Target, 26S proteasome non-ATPase regulatory subunit 8 from Eumalacostraca, possibly a single domain of it: MYELLGLDLLCLLAQNKVGEFHTTLEHLPPPAVTDNVYIRHPVAMEQYLMEGAYNKIYLAKGEVPAEGYKFFIEELLSTIREDIADCVENAYDRIRPEDIGKMLYLSSTKEILKYCETRGWQVGVGVLS
Starting binder, a minibinder of 63 residues: SSKEKLMKEYDKYSKIFYKLIRRAEKLKKEGSKESIKEAKRTKKEAIKILKIAVKIMKIILSQ

Folding the sequences together gives this model.
Amino acid sequence: MYELLGLDLLCLLAQNKVGEFHTTLEHLPPPAVTDNVYIRHPVAMEQYLMEGAYNKIYLAKGEVPAEGYKFFIEELLSTIREDIADCVENAYDRIRPEDIGKMLYLSSTKEILKYCETRGWQVGVGVLS
Amino acid sequence: SSKEKLMKEYDKYSKIFYKLIRRAEKLKKEGSKESIKEAKRTKKEAIKILKIAVKIMKIILSQ
């Protein structure tokens, strides 16, 4: 019943529509917000975003309450990664690829190099430009 | 009843949504430029269907 509503809540977070997220929650019966696994999951994700606990969001990709949640969690992580990358680009002229991987939650050298290519970051001696 | 008709419409859009999500994942796995383009279009359609289902659910919950 609430499965698609929970998916819409995740979609709203991935689109950075936090106002609509909270408005949607306010219209739900209070037991649904506290007891329903499909609603508690996106509520936990929003709390992790507010805390900056992005590692918990990444780990949550492996433990979803239904089909489709992983799809939108991947979208949310992509949005977060772009936000972190913007901050890195503004803060640093140079950064090591392994530090990029840690900050962006990219676990393999192939992923790191591919992401740098999409951003136009040159990878040689760890130079952003 | 009106509520039963709305529940049936909700279930219909729920099935369409998951069919579109599974299709989008299949197209993404195929990996060609054309398949990836079609996966993106299919994802956008899935989100439209999701929003329709959610509107129906909000009406059901308001009754």

The site on the target is a mostly helical surface with a greasy middle and a charged rim. Its hydrophobic part is built from M1, L4, L5, L7, C11, L12, F71 and F72, with L28 at one edge. Acidic residues lie around and among these: E3, D8, E67, E74 and E75. T24 and H27 add a more polar corner. Most of these residues lie in helices, while M1, L28 and E67 sit in loops.

The binder meets this surface with two helices. From helix 1, M7 and Y10 reach the target's M1, F17 covers L7 and F72, Y18 lies over L4 and E67, I21 and E25 rest on F71, and R22 pairs with E67. From helix 2, K43 pairs with E75, I47 and L50 fill the greasy middle, K51 pairs with D8, V54 contacts L5 and D8, and M57 and L61 reach M1 and Y2.

Every structure here is a computer prediction, and every verdict on binding is inferred from such predictions; nothing has been measured. Each round applies one or more mutations to the reference, the best design so far, and a variant replaces the reference only if it is predicted to bind better.

The first round combines Y10L, E25L and L61I. In the reference, Y10 contacts the target's M1 and L4 and its side chain hydrogen-bonds to the backbone of M1; E25 rests on F71 with its negative charge near that of E74; L61 covers Y2. The triple variant is annotated as strongly affinity-lowering by the prediction, so the reference stands. L10 keeps only M1, L25 still covers F71, and I61 merely grazes M1, L5, H27 and L28. The lost polar contact at position 10 may contribute, but the three mutations cannot be separated.

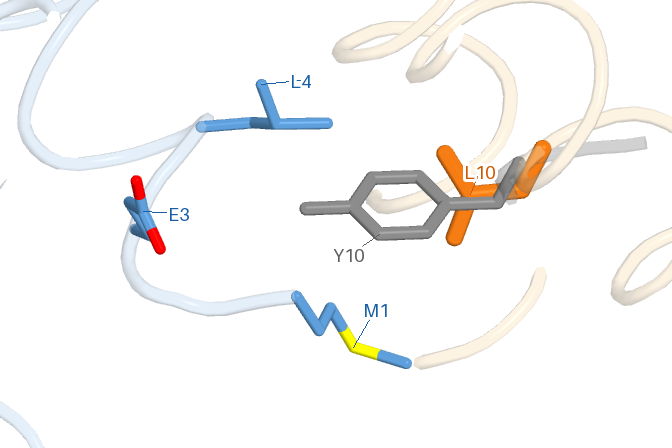
Close-up of Y10L, with the old side chain in gray, the new one in orange and the target's M1, E3 and L4 in blue. In every panel, a dashed line is a polar contact in that particular model; some don't hold up in repeat predictions, and the text doesn't count them.

The next round is F17A, in the middle of helix 1, where F17 lies against the target's L7 and F72. The F17A change is predicted to hurt binding badly, and the reference is kept. A17 has no lasting contact with the target. The likely reason is size: alanine is too small to replace the phenylalanine ring on this greasy surface.

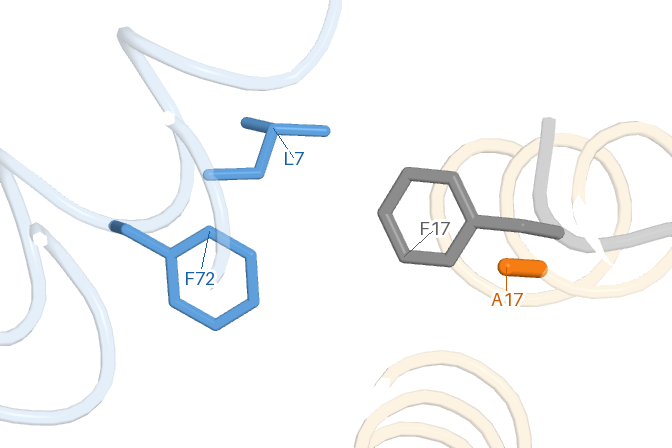
Close-up of F17A beside the target's L7 and F72.

One turn further along helix 1, I21 packs against the target's F71. This round's mutation is I21G. The I21G variant's predicted binding falls far short of the reference, which is retained. Glycine, having no side chain, leaves F71 uncovered at this position, and the neighboring R22 loses its salt bridge with E67. The missing hydrophobic bulk probably accounts for much of the loss.

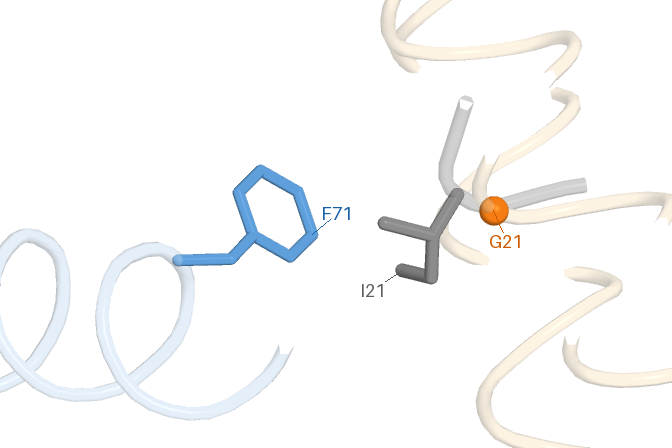
Close-up of I21G beside the target's F71.

Another round joins E25D, L50I and V54I. E25 touches the target's F71 near the like-charged E74, L50 sits among L4, L7, D8 and F72, and V54 contacts L5 and D8. If these three are applied together, binding is predicted to go down sharply, and the reference does not change. The model does not settle on a reliable placement for the variant, so there are no new contacts to interpret. All three replacements are conservative, and the data do not show which one matters.

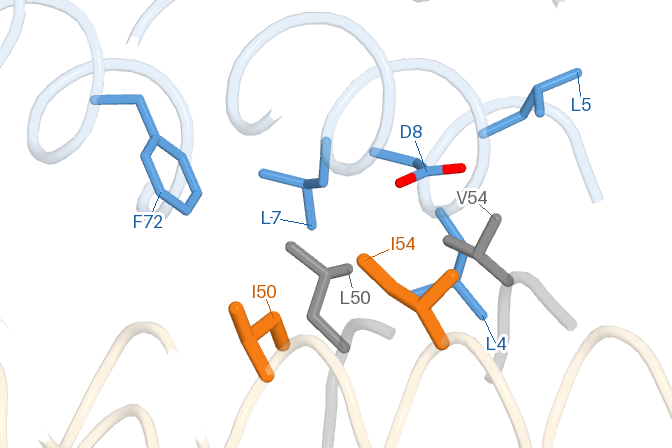
Close-up of L50I and V54I near the target's L4, L5, L7, D8 and F72.

Y18N, R22Y and A53M come next as a set. Y18 packs on the target's L4 and E67, and its side chain hydrogen-bonds to E3 and to the backbone of E67. R22 forms a salt bridge with E67, and A53 only skims L4. The combination is annotated as strongly affinity-lowering, again by prediction, and the reference remains. Here too the binding pose is unreliable. The set removes a large aromatic and a positive charge at once, a plausible cause, though neither can be singled out.

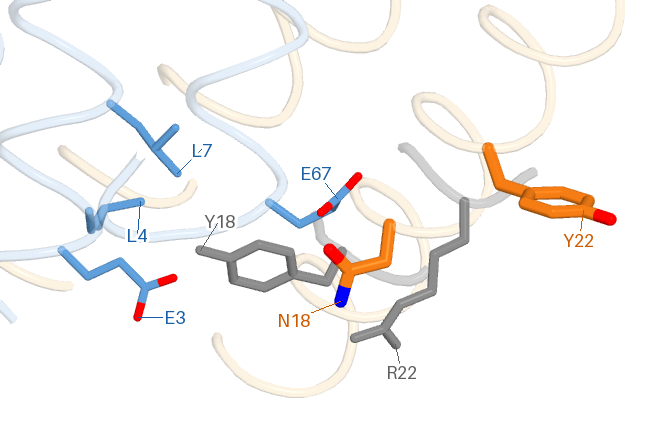
Close-up of Y18N and R22Y near the target's E3, L4, L7 and E67.

Now I21L, K43N and K51H are tested together. I21 covers the target's F71; K43 also touches F71 and pairs with E75; K51 pairs with D8. The triple change is predicted to hurt binding, and the reference carries on. L21 and N43 both still reach F71, but N43 has no salt bridge with E75, and H51 has a hydrogen bond to D8 in place of the salt bridge. Asparagine offers neither lysine's charge nor much greasy surface, which may contribute, although the mutations are not tested apart.

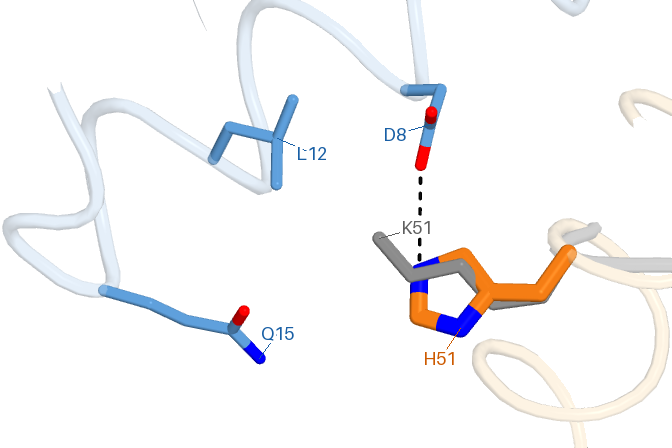
Close-up of K51H near the target's D8, L12 and Q15.

V54R changes a helix 2 residue that rests on the target's L5 and D8. The V54R variant's predicted binding underperforms the reference, which stays in place. R54 gains salt bridges with D8 and E20 and packs on L12, but gives up L5. Meanwhile K51 loses its own salt bridge with D8 and ends up near the target's K17, a like charge. The new arginine seems partly to replace a charge pair that already existed.

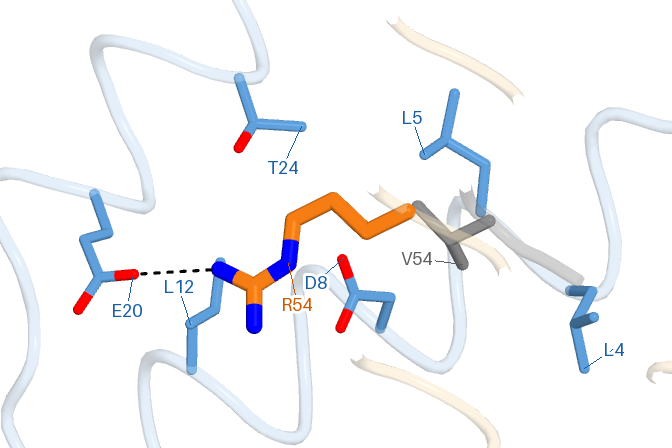
Close-up of V54R near the target's L4, L5, D8, L12, E20 and T24.

Toward the end of helix 2, K58 hardly meets the target, brushing only T24. The mutation is K58F. If K58F is applied to the binder, binding is predicted to go up, and the variant becomes the new reference. F58 packs on L5, T24, H27 and L28. A large aromatic side chain probably suits this corner because it can cover greasy L5 and L28 where lysine made little use of them.

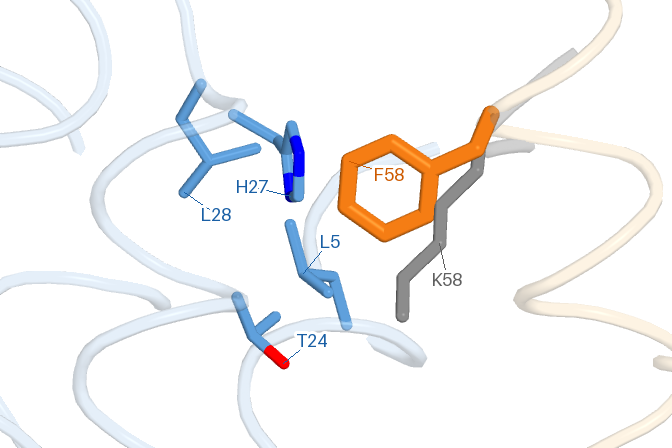
Close-up of K58F near the target's L5, T24, H27 and L28.

S2M sits near the start of the chain, where S2 has no lasting contact with the target. The variant is annotated as affinity-preserving by the prediction, so the reference holds. M2 has no lasting contact either. Elsewhere Y18 gains a side-chain hydrogen bond to the backbone of E67, with no predicted benefit overall. A residue this far from the target would be expected to matter little.

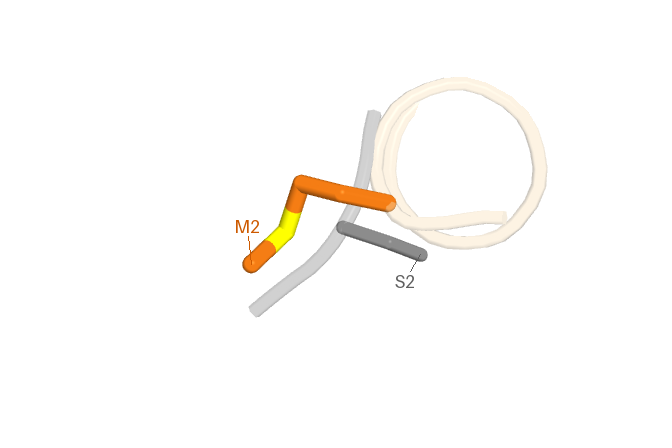
Close-up of S2M, with no target residue near enough to be drawn.

K28R exchanges one positive residue for another on helix 1, where K28 pairs with the target's E74. The K28R change is predicted to help binding, and R28 joins F58 in the reference. R28 now pairs with E75 and also packs on F71. Y18 loses its hydrogen bond to E3 and L50 its contact with F72, yet the prediction still improves. Arginine's broader charged group probably lets it serve both the acidic rim and the neighboring ring.

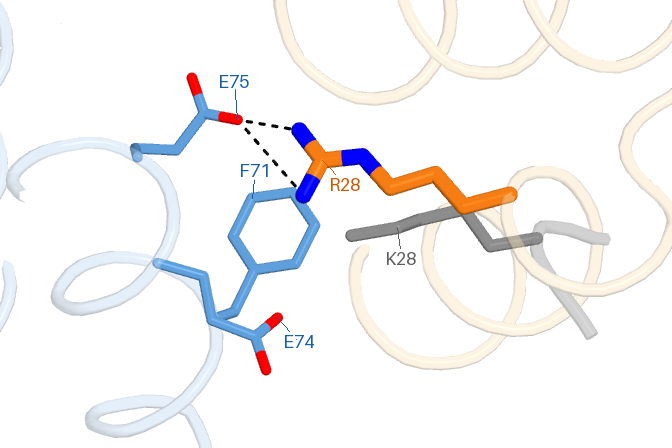
Close-up of K28R near the target's F71, E74 and E75.

The same position is then changed to histidine, R28H, with R28 packing on the target's F71 and pairing with E75. The R28H variant's predicted binding falls below the reference, and R28 stays. H28 makes no steady contact. I21 also loses F72 and A24 loses F71, while Y18 regains its hydrogen bond to E3. Histidine is shorter and carries less positive charge, a likely handicap beside these acids.

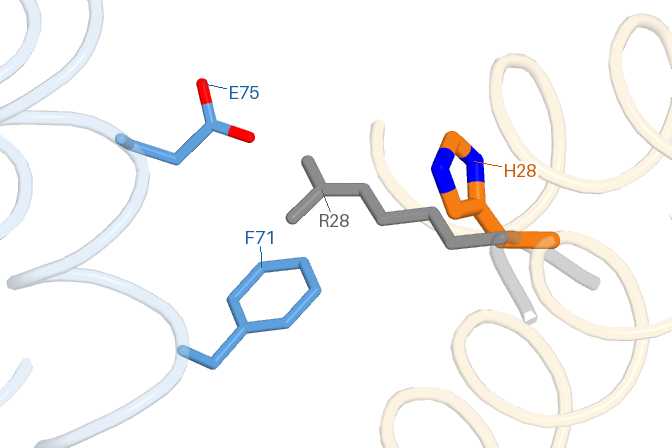
Close-up of R28H near the target's F71 and E75.

S14V places a greasier residue on helix 1, where S14 only just meets the target's L4. If S14V is applied, binding is predicted to go down by a wide margin, so S14 remains in the reference. V14 does pack on L4, but F17 loses L4, Y18 loses L7 and I21 loses F72. The added bulk may disturb these neighbors, though the contacts do not fully explain so large a drop.

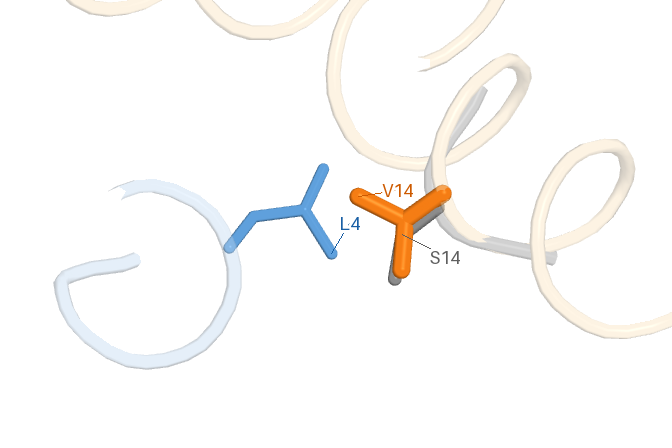
Close-up of S14V beside the target's L4.

A further set is Y10W, L50F and F58H. Y10 packs on the target's M1 and L4 and hydrogen-bonds to the backbone of M1; L50 touches L4, L7 and D8; F58 covers L5, T24, H27 and L28. The triple variant is annotated as strongly affinity-lowering, a prediction that leaves the reference as it was. W10 keeps M1 and L4 without the hydrogen bond, and F50 adds C11 and F72, but H58 only skims L5 and D8. F17 also loses L4 and L7. Histidine's smaller, more polar ring may be a poor stand-in at position 58, though the set does not isolate it.

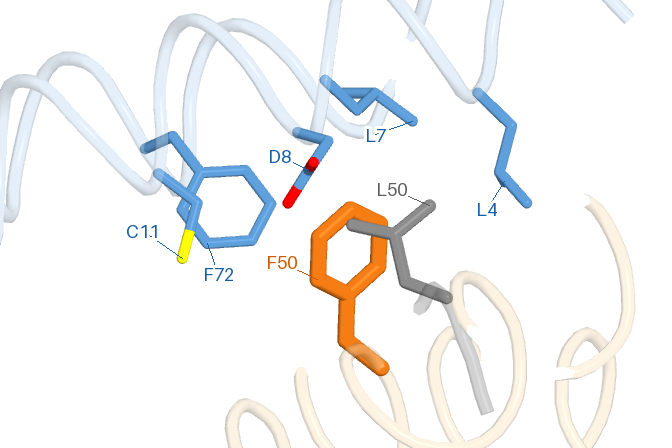
Close-up of L50F near the target's L4, L7, D8, C11 and F72.

I47F enlarges a helix 2 residue that packs on the target's C11 and F72. The I47F change is predicted to hurt binding severely, and I47 is retained. F47 keeps both contacts and adds F71, yet Y18 loses L7, I21 loses F72 and A24 loses F71. Phenylalanine is larger than isoleucine and may crowd helix 1 away from its contacts.

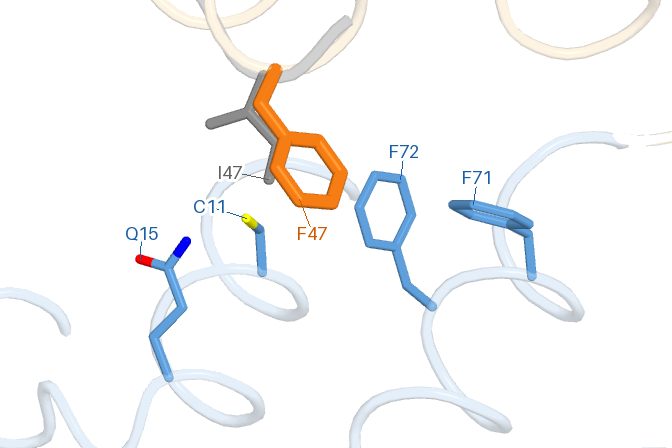
Close-up of I47F near the target's C11, Q15, F71 and F72.

K43L, M57L and S62A are made together. K43 packs on the target's F71 and pairs with E75, M57 covers M1 and L5, and S62 has no lasting contact. The triple variant's predicted binding parallels the reference, so none of the three is adopted. L43 gives up the salt bridge but packs on F71, F72 and E75; L57 keeps M1 and L5; A62 still touches nothing steadily. Added hydrophobic contact at position 43 may offset the lost charge.

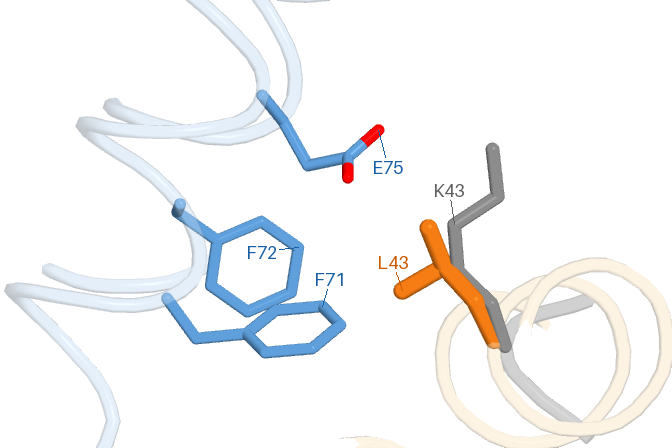
Close-up of K43L near the target's F71, F72 and E75.

M7F, F17L and Y18L alter three helix 1 residues. M7 packs on the target's M1; F17 covers L4, L7 and F72; Y18 covers L4, L7 and E67. If all three are applied, binding is predicted to stay flat, and the reference keeps its original residues. F7 still meets M1, L17 keeps only L4, and L18 keeps only E67, while L50 gains F72. Leucine is still sizeable and greasy, which may be why the surface tolerates the set.

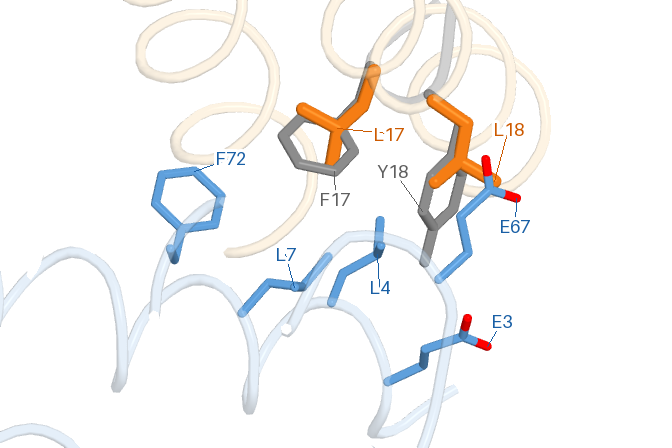
Close-up of F17L and Y18L near the target's E3, L4, L7, E67 and F72.

R22Y now appears alone. R22 forms a salt bridge with the target's E67. The variant is annotated as strongly affinity-lowering by the prediction, and R22 stays. Y22 barely reaches E67, Y18 loses its packing on the same residue, and A24 and R28 both lose F71. Tyrosine has no positive charge to answer E67, the most probable root of the loss.

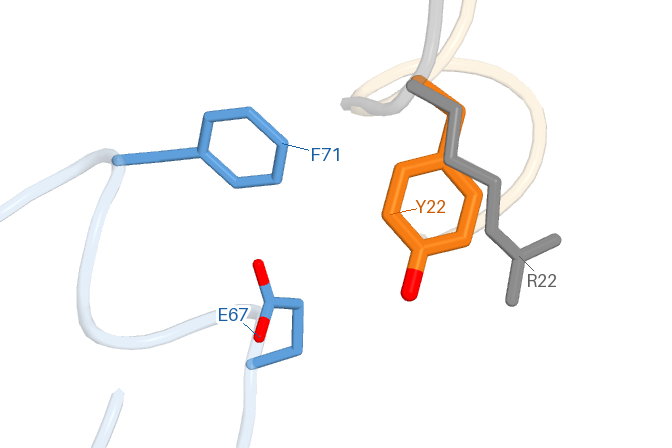
Close-up of R22Y near the target's E67 and F71.

K19S, A53I and M57L form the next set. K19 has no steady contact with the target, A53 just skims L4, and M57 packs on M1 and L5. The combined change is predicted to help binding, and all three mutations enter the reference. S19 still touches nothing steadily, I53 now packs on L4, and L57 keeps M1 and L5. Elsewhere, I47 loses F72 and L50 loses L7. Isoleucine's extra greasy bulk against L4 is a reasonable explanation, but the three are never tested apart.

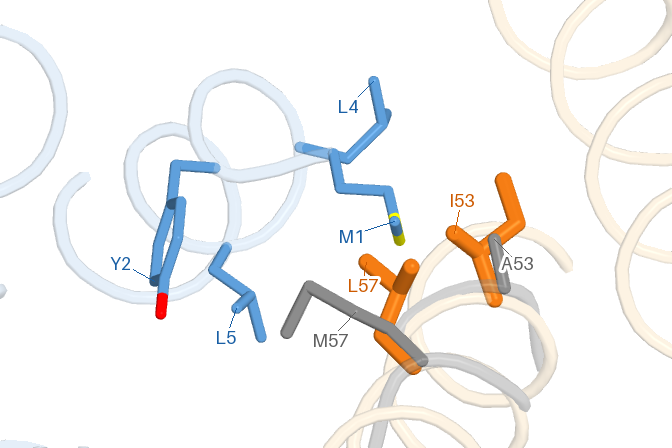
Close-up of M57L and A53I near the target's M1, Y2, L4 and L5.

Y18V trims the residue that covers the target's L4, L7 and E67. The Y18V variant's predicted binding falls far below the reference, which keeps Y18. V18 makes no steady contact, R22 loses its salt bridge with E67, and R28 pairs with E74 instead of E75. Valine is probably too small to span the gap that tyrosine fills.

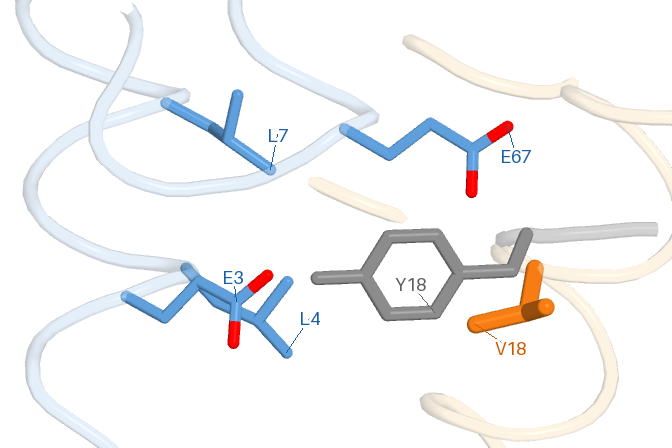
Close-up of Y18V near the target's E3, L4, L7 and E67.

The overall best design is therefore the starting binder with K19S, K28R, A53I, M57L and K58F, and it is predicted to bind far better than the start.

Final binder: SSKEKLMKEYDKYSKIFYSLIRRAEKLRKEGSKESIKEAKRTKKEAIKILKIIVKILFIILSQ

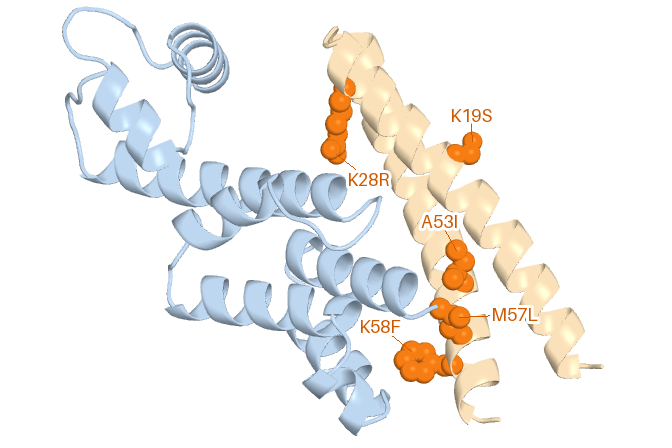
The whole final complex, target in pale blue and binder in pale orange, with the side chains that differ from the start as orange spheres.

What this target wants, as far as the predictions can say, is a greasy core held between positive charges. On helix 1, they favor large hydrophobic or aromatic side chains at 17 and 18, against L4, L7 and F72, and a branched aliphatic at 21, against F71 and F72. Cutting any of these down to alanine, valine or glycine is predicted to be very costly, whereas leucine at 17 and 18 is tolerated in combination.

The acidic rim favors positive residues: arginine at 22 for E67, and arginine at 28 for E75 and F71, ahead of lysine or histidine. Lysine at 51 answers D8, though its replacement is tested only within a losing set. At 43, lysine pairs with E75, and leucine holds level within a set.

On helix 2, the predictions favor phenylalanine at 58, over L5 and L28. Isoleucine at 53 and leucine at 57 belong to the best design, but their separate credit is unknown. Tyrosine at 10 and leucine at 50 remain sensible choices, although their replacements too appear only in sets.

What to avoid is bulk or charge where the fit already works: valine at 14, phenylalanine at 47 and arginine at 54 all gain contacts of their own and are still predicted to weaken binding. Nor is one regained bond a reliable guide. The hydrogen bond from Y18 to E3 returns in several variants predicted to be worse, and the best design does without it. A new contact is worth having only if its neighbors keep theirs.